Mutations in a minibinder designed against a C40 family peptidase

Target, a C40 family peptidase from Enterobacteriaceae (possibly a single domain of it): MNASYATVVHHSTFFNIRKMAPVRQDTGTVRETLLAHYRDWQGTPYLWGGSGHHGIDCSALMQHLVQEIAHYSLPRTTTGQITRGQRVSVSRLKPGDLIFFRTGVHQKHVGMYVGKGQFVHASSSKGVTLSRLNNPYWQSRWLDARRLDAFSAHVESLAS

Starting design, a minibinder of 64 residues: MTEEEARADPDYLAYVAYIKAHPSPTALFDGLEALGLEEYRPDPDDMLKMTPVQIMLEVKRRKQ

The site combined a helical patch of the target, bearing Pro136 and Tyr137, with the loop residue Asn135 and the strand residues Lys126 and Ser131. In the starting design, binder Pro25 and Thr26 lay against target Pro136, while binder Phe29, Arg41 and Pro44 gathered around target Tyr137. Binder Asp43 and Asp46 met target Lys126, and binder Asp45 hydrogen-bonded to target Ser131 and Asn135.

All structures here were modeled, so every effect on binding should be read as a prediction, not a measurement. Each trial mutated the incumbent, the best design up to that point, and was compared with it. Mutations always refer to the binder.

Trial 1. With D43Q, predicted affinity fell sharply. Asp43, in a binder loop, had rested against target Lys126, and the variant could not be placed on the target with confidence. Glutamine is longer and uncharged, so the loss may have reflected a need for a short, negative side chain beside the lysine.

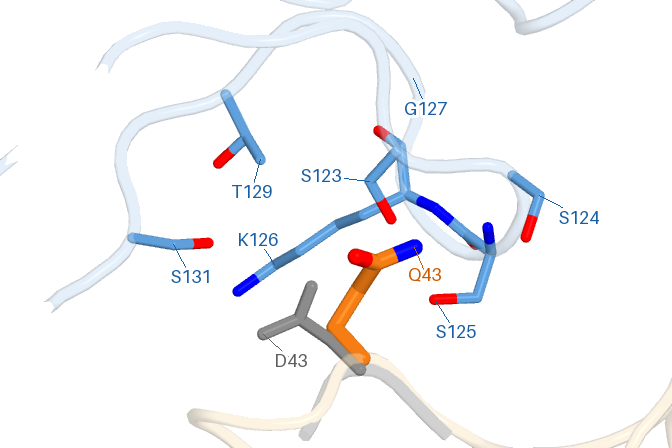
D43Q overlaid on the incumbent's pose, with the old side chain in gray, the new one in orange and target residues, including Ser123, Lys126 and Ser131, in blue. Dashes in these pictures mark polar contacts in a single prediction; the discussion ignores those that don't recur across predictions.

Trial 2. R62N was computed to be strongly unfavorable. Arg62, in the binder's fifth helix, had only grazed target Ser125, yet no reliable binding mode emerged with asparagine. The reach or charge of arginine may have mattered, although so light a contact did not explain the size of the effect.

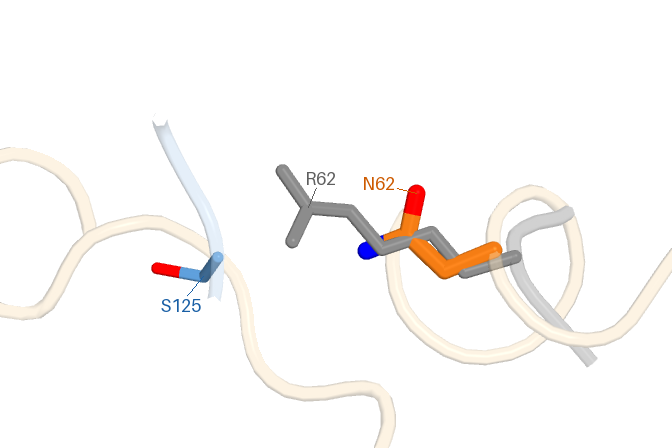
R62N overlaid on the incumbent's pose, with target Ser125.

Trial 3. The pair D30N and D43W came out far behind in the prediction. Asp30, in the binder's third helix, had no stable contact with the target, whereas Asp43 had adjoined target Lys126. The variant's position on the target was uncertain. A bulky, neutral indole could have been a poor substitute for aspartate, but the two mutations were not separated.

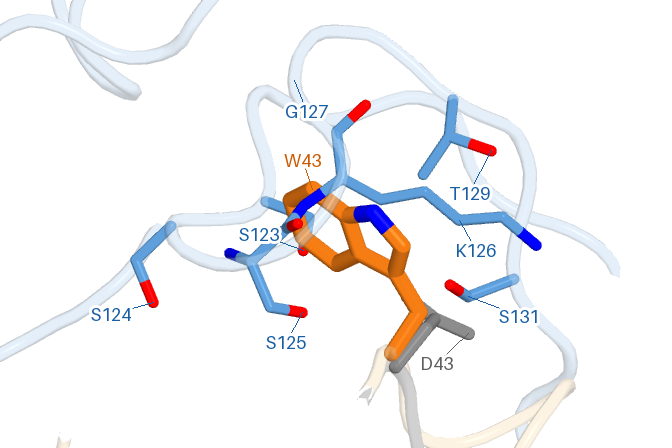
D43W overlaid on the incumbent's pose, near target Ser123, Ser125 and Lys126.

Trial 4. F29N with E33K was expected to hurt binding greatly. Both lay in the binder's third helix, where Phe29 had pressed against target Tyr137 and Glu33 had brushed target Arg141. No dependable complex was obtained. Losing an aromatic partner for the tyrosine and placing a positive charge near the arginine were both plausible causes.

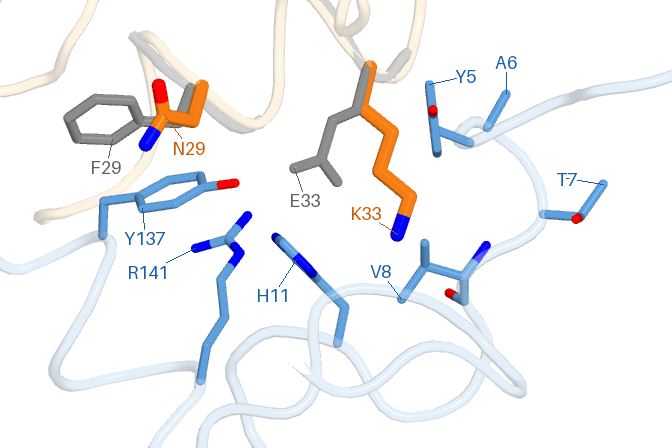
F29N and E33K overlaid on the incumbent's pose, with target residues including His11, Tyr137 and Arg141.

Trial 5. For D30T alone, the predicted effect was strongly negative. Binder Asp30 had made no lasting contact with the target, and the threonine variant had no well-defined placement, so contacts offered no explanation. A β-branched residue may have suited the third helix poorly.

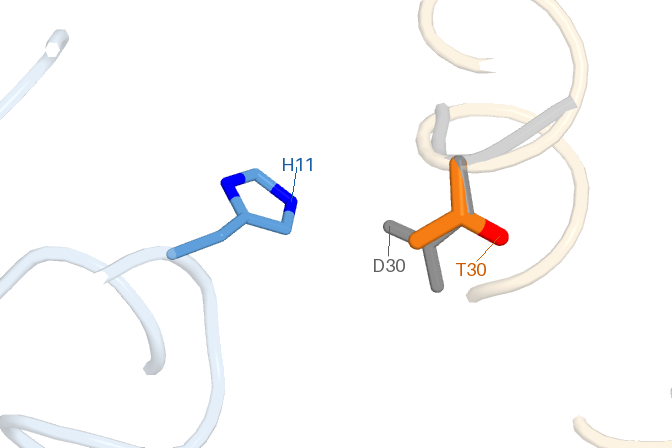
D30T overlaid on the incumbent's pose, with target His11.

Trial 6. E39D and D46E together lowered predicted affinity steeply. Binder Glu39, in a loop, had no steady partner on the target, while Asp46, in the fourth helix, had formed a salt bridge with target Lys126. The new complex was too uncertain to interpret. Both mutations preserved charge, which suggested that side-chain length mattered at one or both positions.

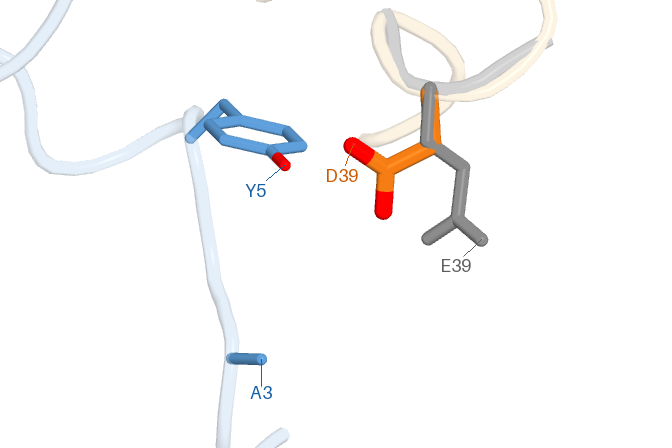
E39D overlaid on the incumbent's pose, with target Ala3 and Tyr5.

Trial 7. With E39K and L57A, predicted affinity rose, and this variant replaced the starting design as the incumbent. Neither binder position, 39 in a loop or 57 in the fifth helix, touched the target consistently before or after. Elsewhere, binder Asp45 gained a hydrogen bond to the backbone of target Arg132. The benefit may therefore have been indirect, through a shift in how the binder sat, and it could not be assigned to either mutation alone.

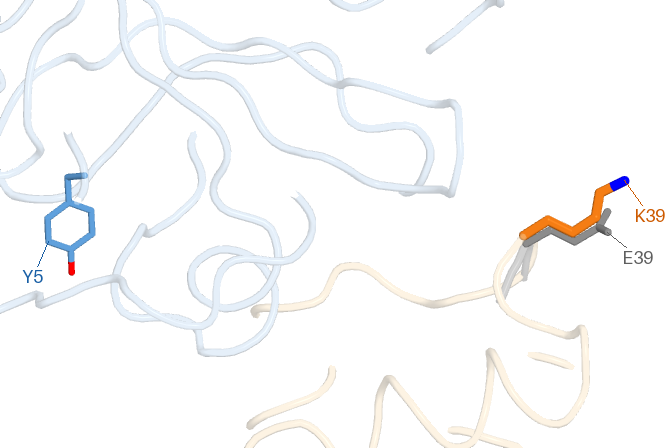
E39K, shown with target Tyr5.

Trial 8. L48F was computed to be highly unfavorable. Leu48, in the binder's fourth helix, had leaned on target Asn135, whereas phenylalanine lay against Pro136. Binder Asp43 gained a hydrogen bond to target Ser123, and binder Asp45 gained packing and a hydrogen bond with target Ser131 but lost its bond to the Arg132 backbone. The larger ring apparently moved the acidic segment into a poorer arrangement, for which the added contacts did not compensate.

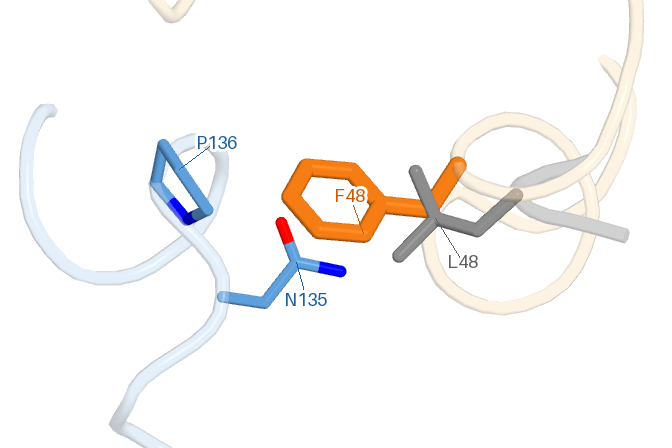
L48F, shown with target Asn135 and Pro136.

Trial 9. E33Y combined with D45L had a large negative predicted effect. In the incumbent, binder Glu33 formed a salt bridge with target Arg141. Binder Asp45, in the fourth helix, lay against target Arg132 and hydrogen-bonded to its backbone and to Asn135. The variant found no convincing position. Tyrosine lacks the charge for the salt bridge and a leucine side chain cannot form hydrogen bonds, so either could have been responsible.

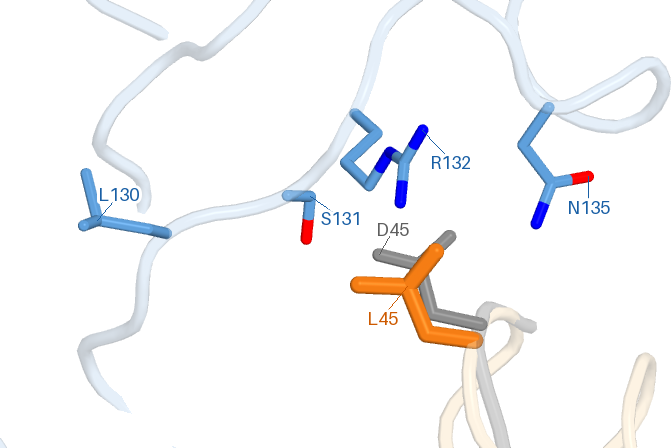
D45L overlaid on the incumbent's pose, with target Leu130, Ser131, Arg132 and Asn135.

Trial 10. P25M and D43Q together came out far behind in the prediction. These binder loop positions had contacted target Pro136 and Lys126, respectively, and the variant's contacts could not be established. Because D43Q had been very damaging by itself in trial 1, the result said little about methionine at position 25.

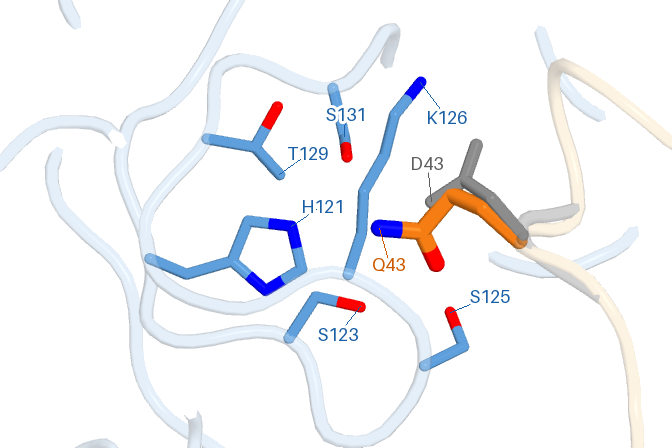
D43Q overlaid on the incumbent's pose, near target His121, Ser123 and Lys126.

Trial 11. R41E with D43P was expected to hurt binding severely. In the binder loop, Arg41 had both packed against and hydrogen-bonded to target Tyr137, and Asp43 had met target Lys126. Modeling gave no trustworthy arrangement for the variant. Proline removed a carboxylate and would have constrained the loop, but its effect could not be distinguished from that of the charge reversal at position 41.

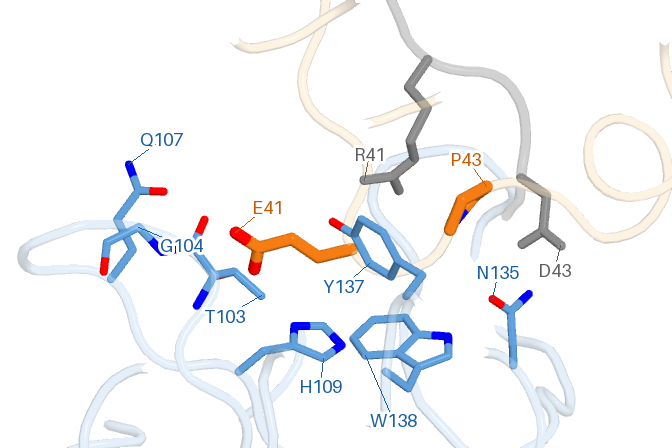
R41E and D43P overlaid on the incumbent's pose, with target residues including Asn135, Tyr137 and Trp138.

Trial 12. T26A left predicted affinity about the same and was not carried forward. Binder Thr26, in a loop, had sat against target Pro136, whereas alanine only skimmed Pro136 and Ser140. Binder Phe29 gained contact with target Pro136 and binder Asp30 gained a salt bridge with target Arg141, while binder Arg41 lost its hydrogen bond to target Tyr137. These gains and losses may have roughly canceled.

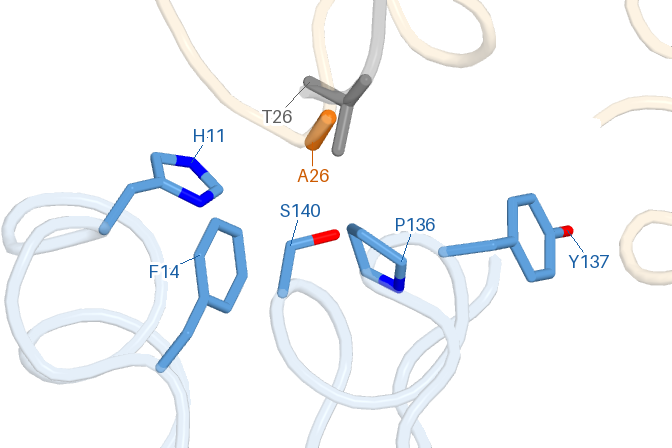
T26A, shown with target residues including Pro136, Tyr137 and Ser140.

Trial 13. With D43N and L48D, predicted affinity dropped far below that of the incumbent. Binder Asp43 had contacted target Lys126 and binder Leu48 had covered target Asn135, but the variant had no secure placement. Asparagine kept the approximate shape of aspartate without its charge, while L48D put a charge where a nonpolar side chain had packed. Either change could have disrupted the interface.

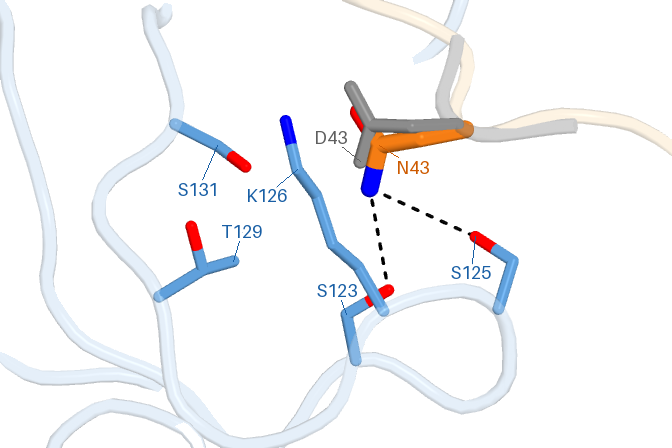
D43N, shown with target residues including Ser123, Lys126 and Ser131.

Trial 14. The combination of F29W and D45K was computed to be very unfavorable. Binder Phe29 had lain against target Tyr137, and binder Asp45 had hydrogen-bonded to target Arg132 and Asn135. How the variant would sit remained unresolved. Lysine, like leucine in trial 9, could not replace aspartate as a hydrogen-bond acceptor, although crowding by the larger tryptophan was also possible.

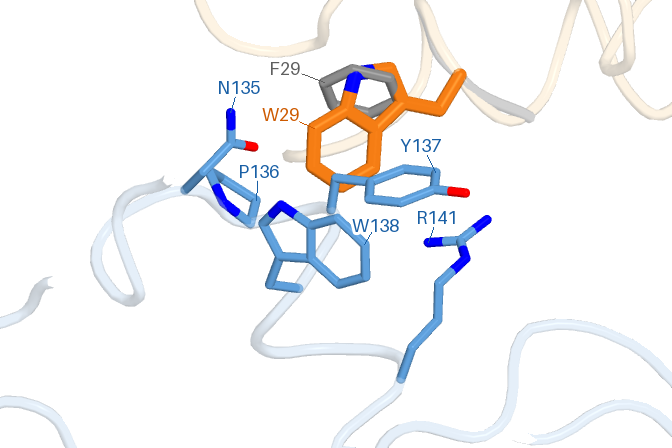
F29W overlaid on the incumbent's pose, near target Pro136, Tyr137 and Arg141.

Trial 15. The predicted effect of D43T was strongly negative. Binder Asp43 had lain beside target Lys126, and threonine yielded no credible complex. That a small polar residue fared badly, as the longer glutamine had, argued against bulk as the only problem. Every replacement tried here had removed the negative charge, making its loss the simplest shared explanation.

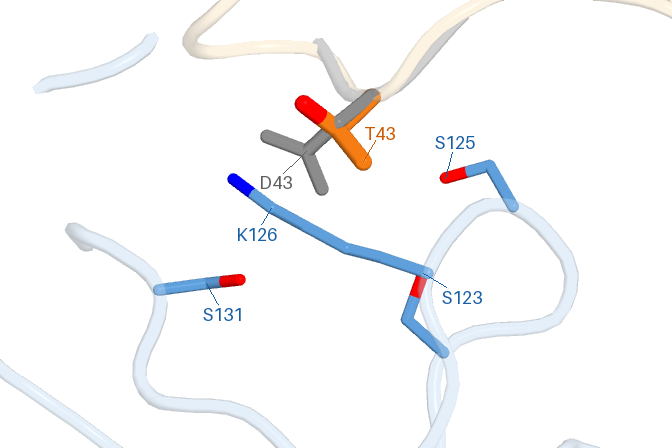
D43T overlaid on the incumbent's pose, with target Ser123, Ser125, Lys126 and Ser131.

Trial 16. T26D came out behind by a wide margin in the prediction. Binder Thr26 had rested on target Pro136, and the aspartate variant could not be positioned reliably. Since alanine had been tolerated, loss of the threonine was an unlikely cause. More probably, a carboxylate at this spot was costly to draw out of water against the nonpolar proline ring.

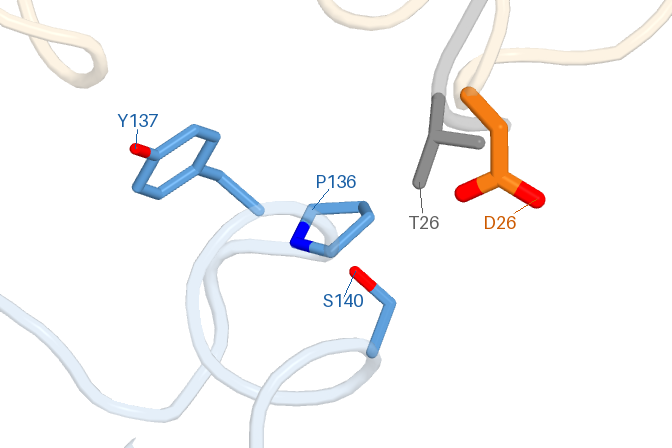
T26D overlaid on the incumbent's pose, with target Pro136, Tyr137 and Ser140.

Trial 17. P25E was expected to help binding, and it joined E39K and L57A in the incumbent. Glutamate at this binder loop position lay against target Pro136, as proline had, so the contacts did not account for the gain. Its methylene groups may have preserved the packing while its carboxylate reached water, an option perhaps unavailable to the shorter aspartate at position 26.

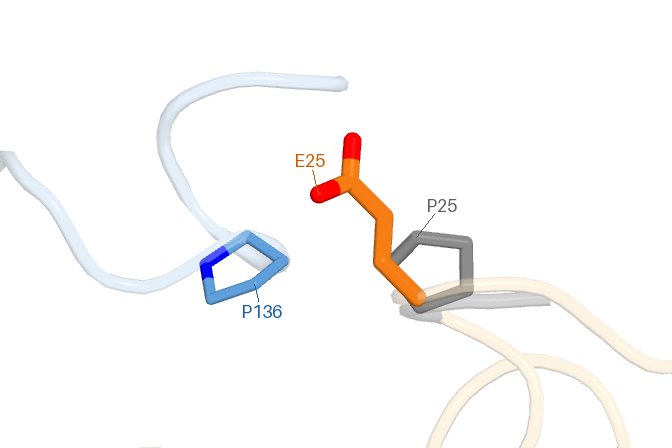
P25E, shown with target Pro136.

Trial 18. E38G with R41Q came out ahead in the prediction, and both loop mutations were retained. Binder position 38 had no persistent target contact as either residue. Binder Arg41 had lain against target Tyr137, whereas glutamine made only light contact with target Ser125 and Tyr137. Close packing by the arginine thus appeared dispensable. The contacts did not explain the improvement, which could have come from a more flexible loop, a smaller neutral side chain at 41, or both.

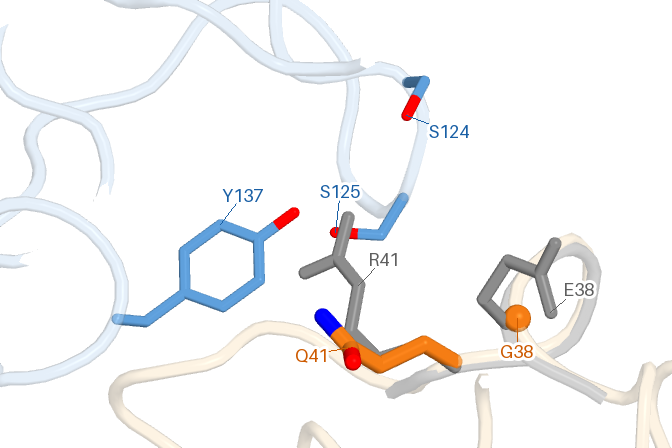
R41Q and E38G, shown with target Ser124, Ser125 and Tyr137.

The best design overall carried P25E, E38G, E39K, R41Q and L57A. It came out far ahead of the starting design in the prediction, and its interface was modeled with confidence.

Final design: MTEEEARADPDYLAYVAYIKAHPSETALFDGLEALGLGKYQPDPDDMLKMTPVQIMAEVKRRKQ

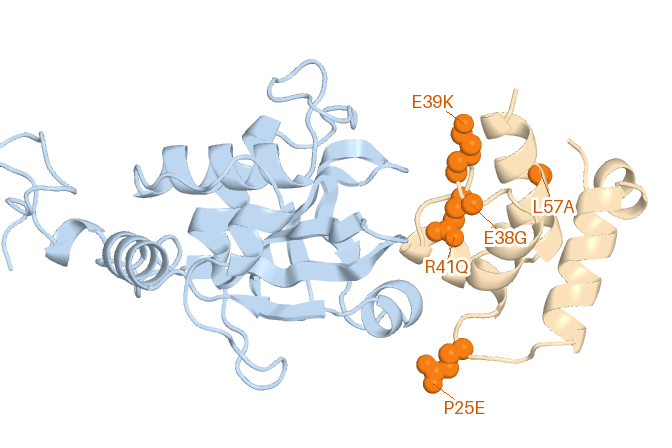
The whole final complex, with the target in pale blue, the binder in pale orange and the side chains that differ from the start as orange spheres.

Against this target, the predictions favored a cluster of short acidic side chains on the binder. Asp43 lay against target Lys126, Asp46 formed a salt bridge with the same lysine, and Asp45 hydrogen-bonded to target Asn135 and the Arg132 backbone. The evidence was firmest for Asp43, since Asp45 and Asp46 were mutated only alongside other residues.

Around this cluster, the favored design placed binder Phe29 and Pro44 against target Tyr137, with the Pro44 backbone hydrogen-bonded to target Asn135, although Phe29 was never mutated alone and Pro44 was not tested. Binder position 48 did better with leucine than with phenylalanine beside target Asn135. Binder position 62 did better with arginine than with asparagine, and in the final design it hydrogen-bonded to the backbone of target Ser125. Next to target Pro136, the predictions preferred glutamate to proline at binder position 25 and accepted a small uncharged residue, threonine or alanine, at 26.

The predictions argued most directly against replacing binder Asp43 or Arg62 and against introducing aspartate at 26, threonine at 30 or phenylalanine at 48. They favored keeping the acidic cluster and its nonpolar neighbors intact, with room for change at binder positions 25 and 41 and at 38, 39 and 57, which lay outside the steady interface.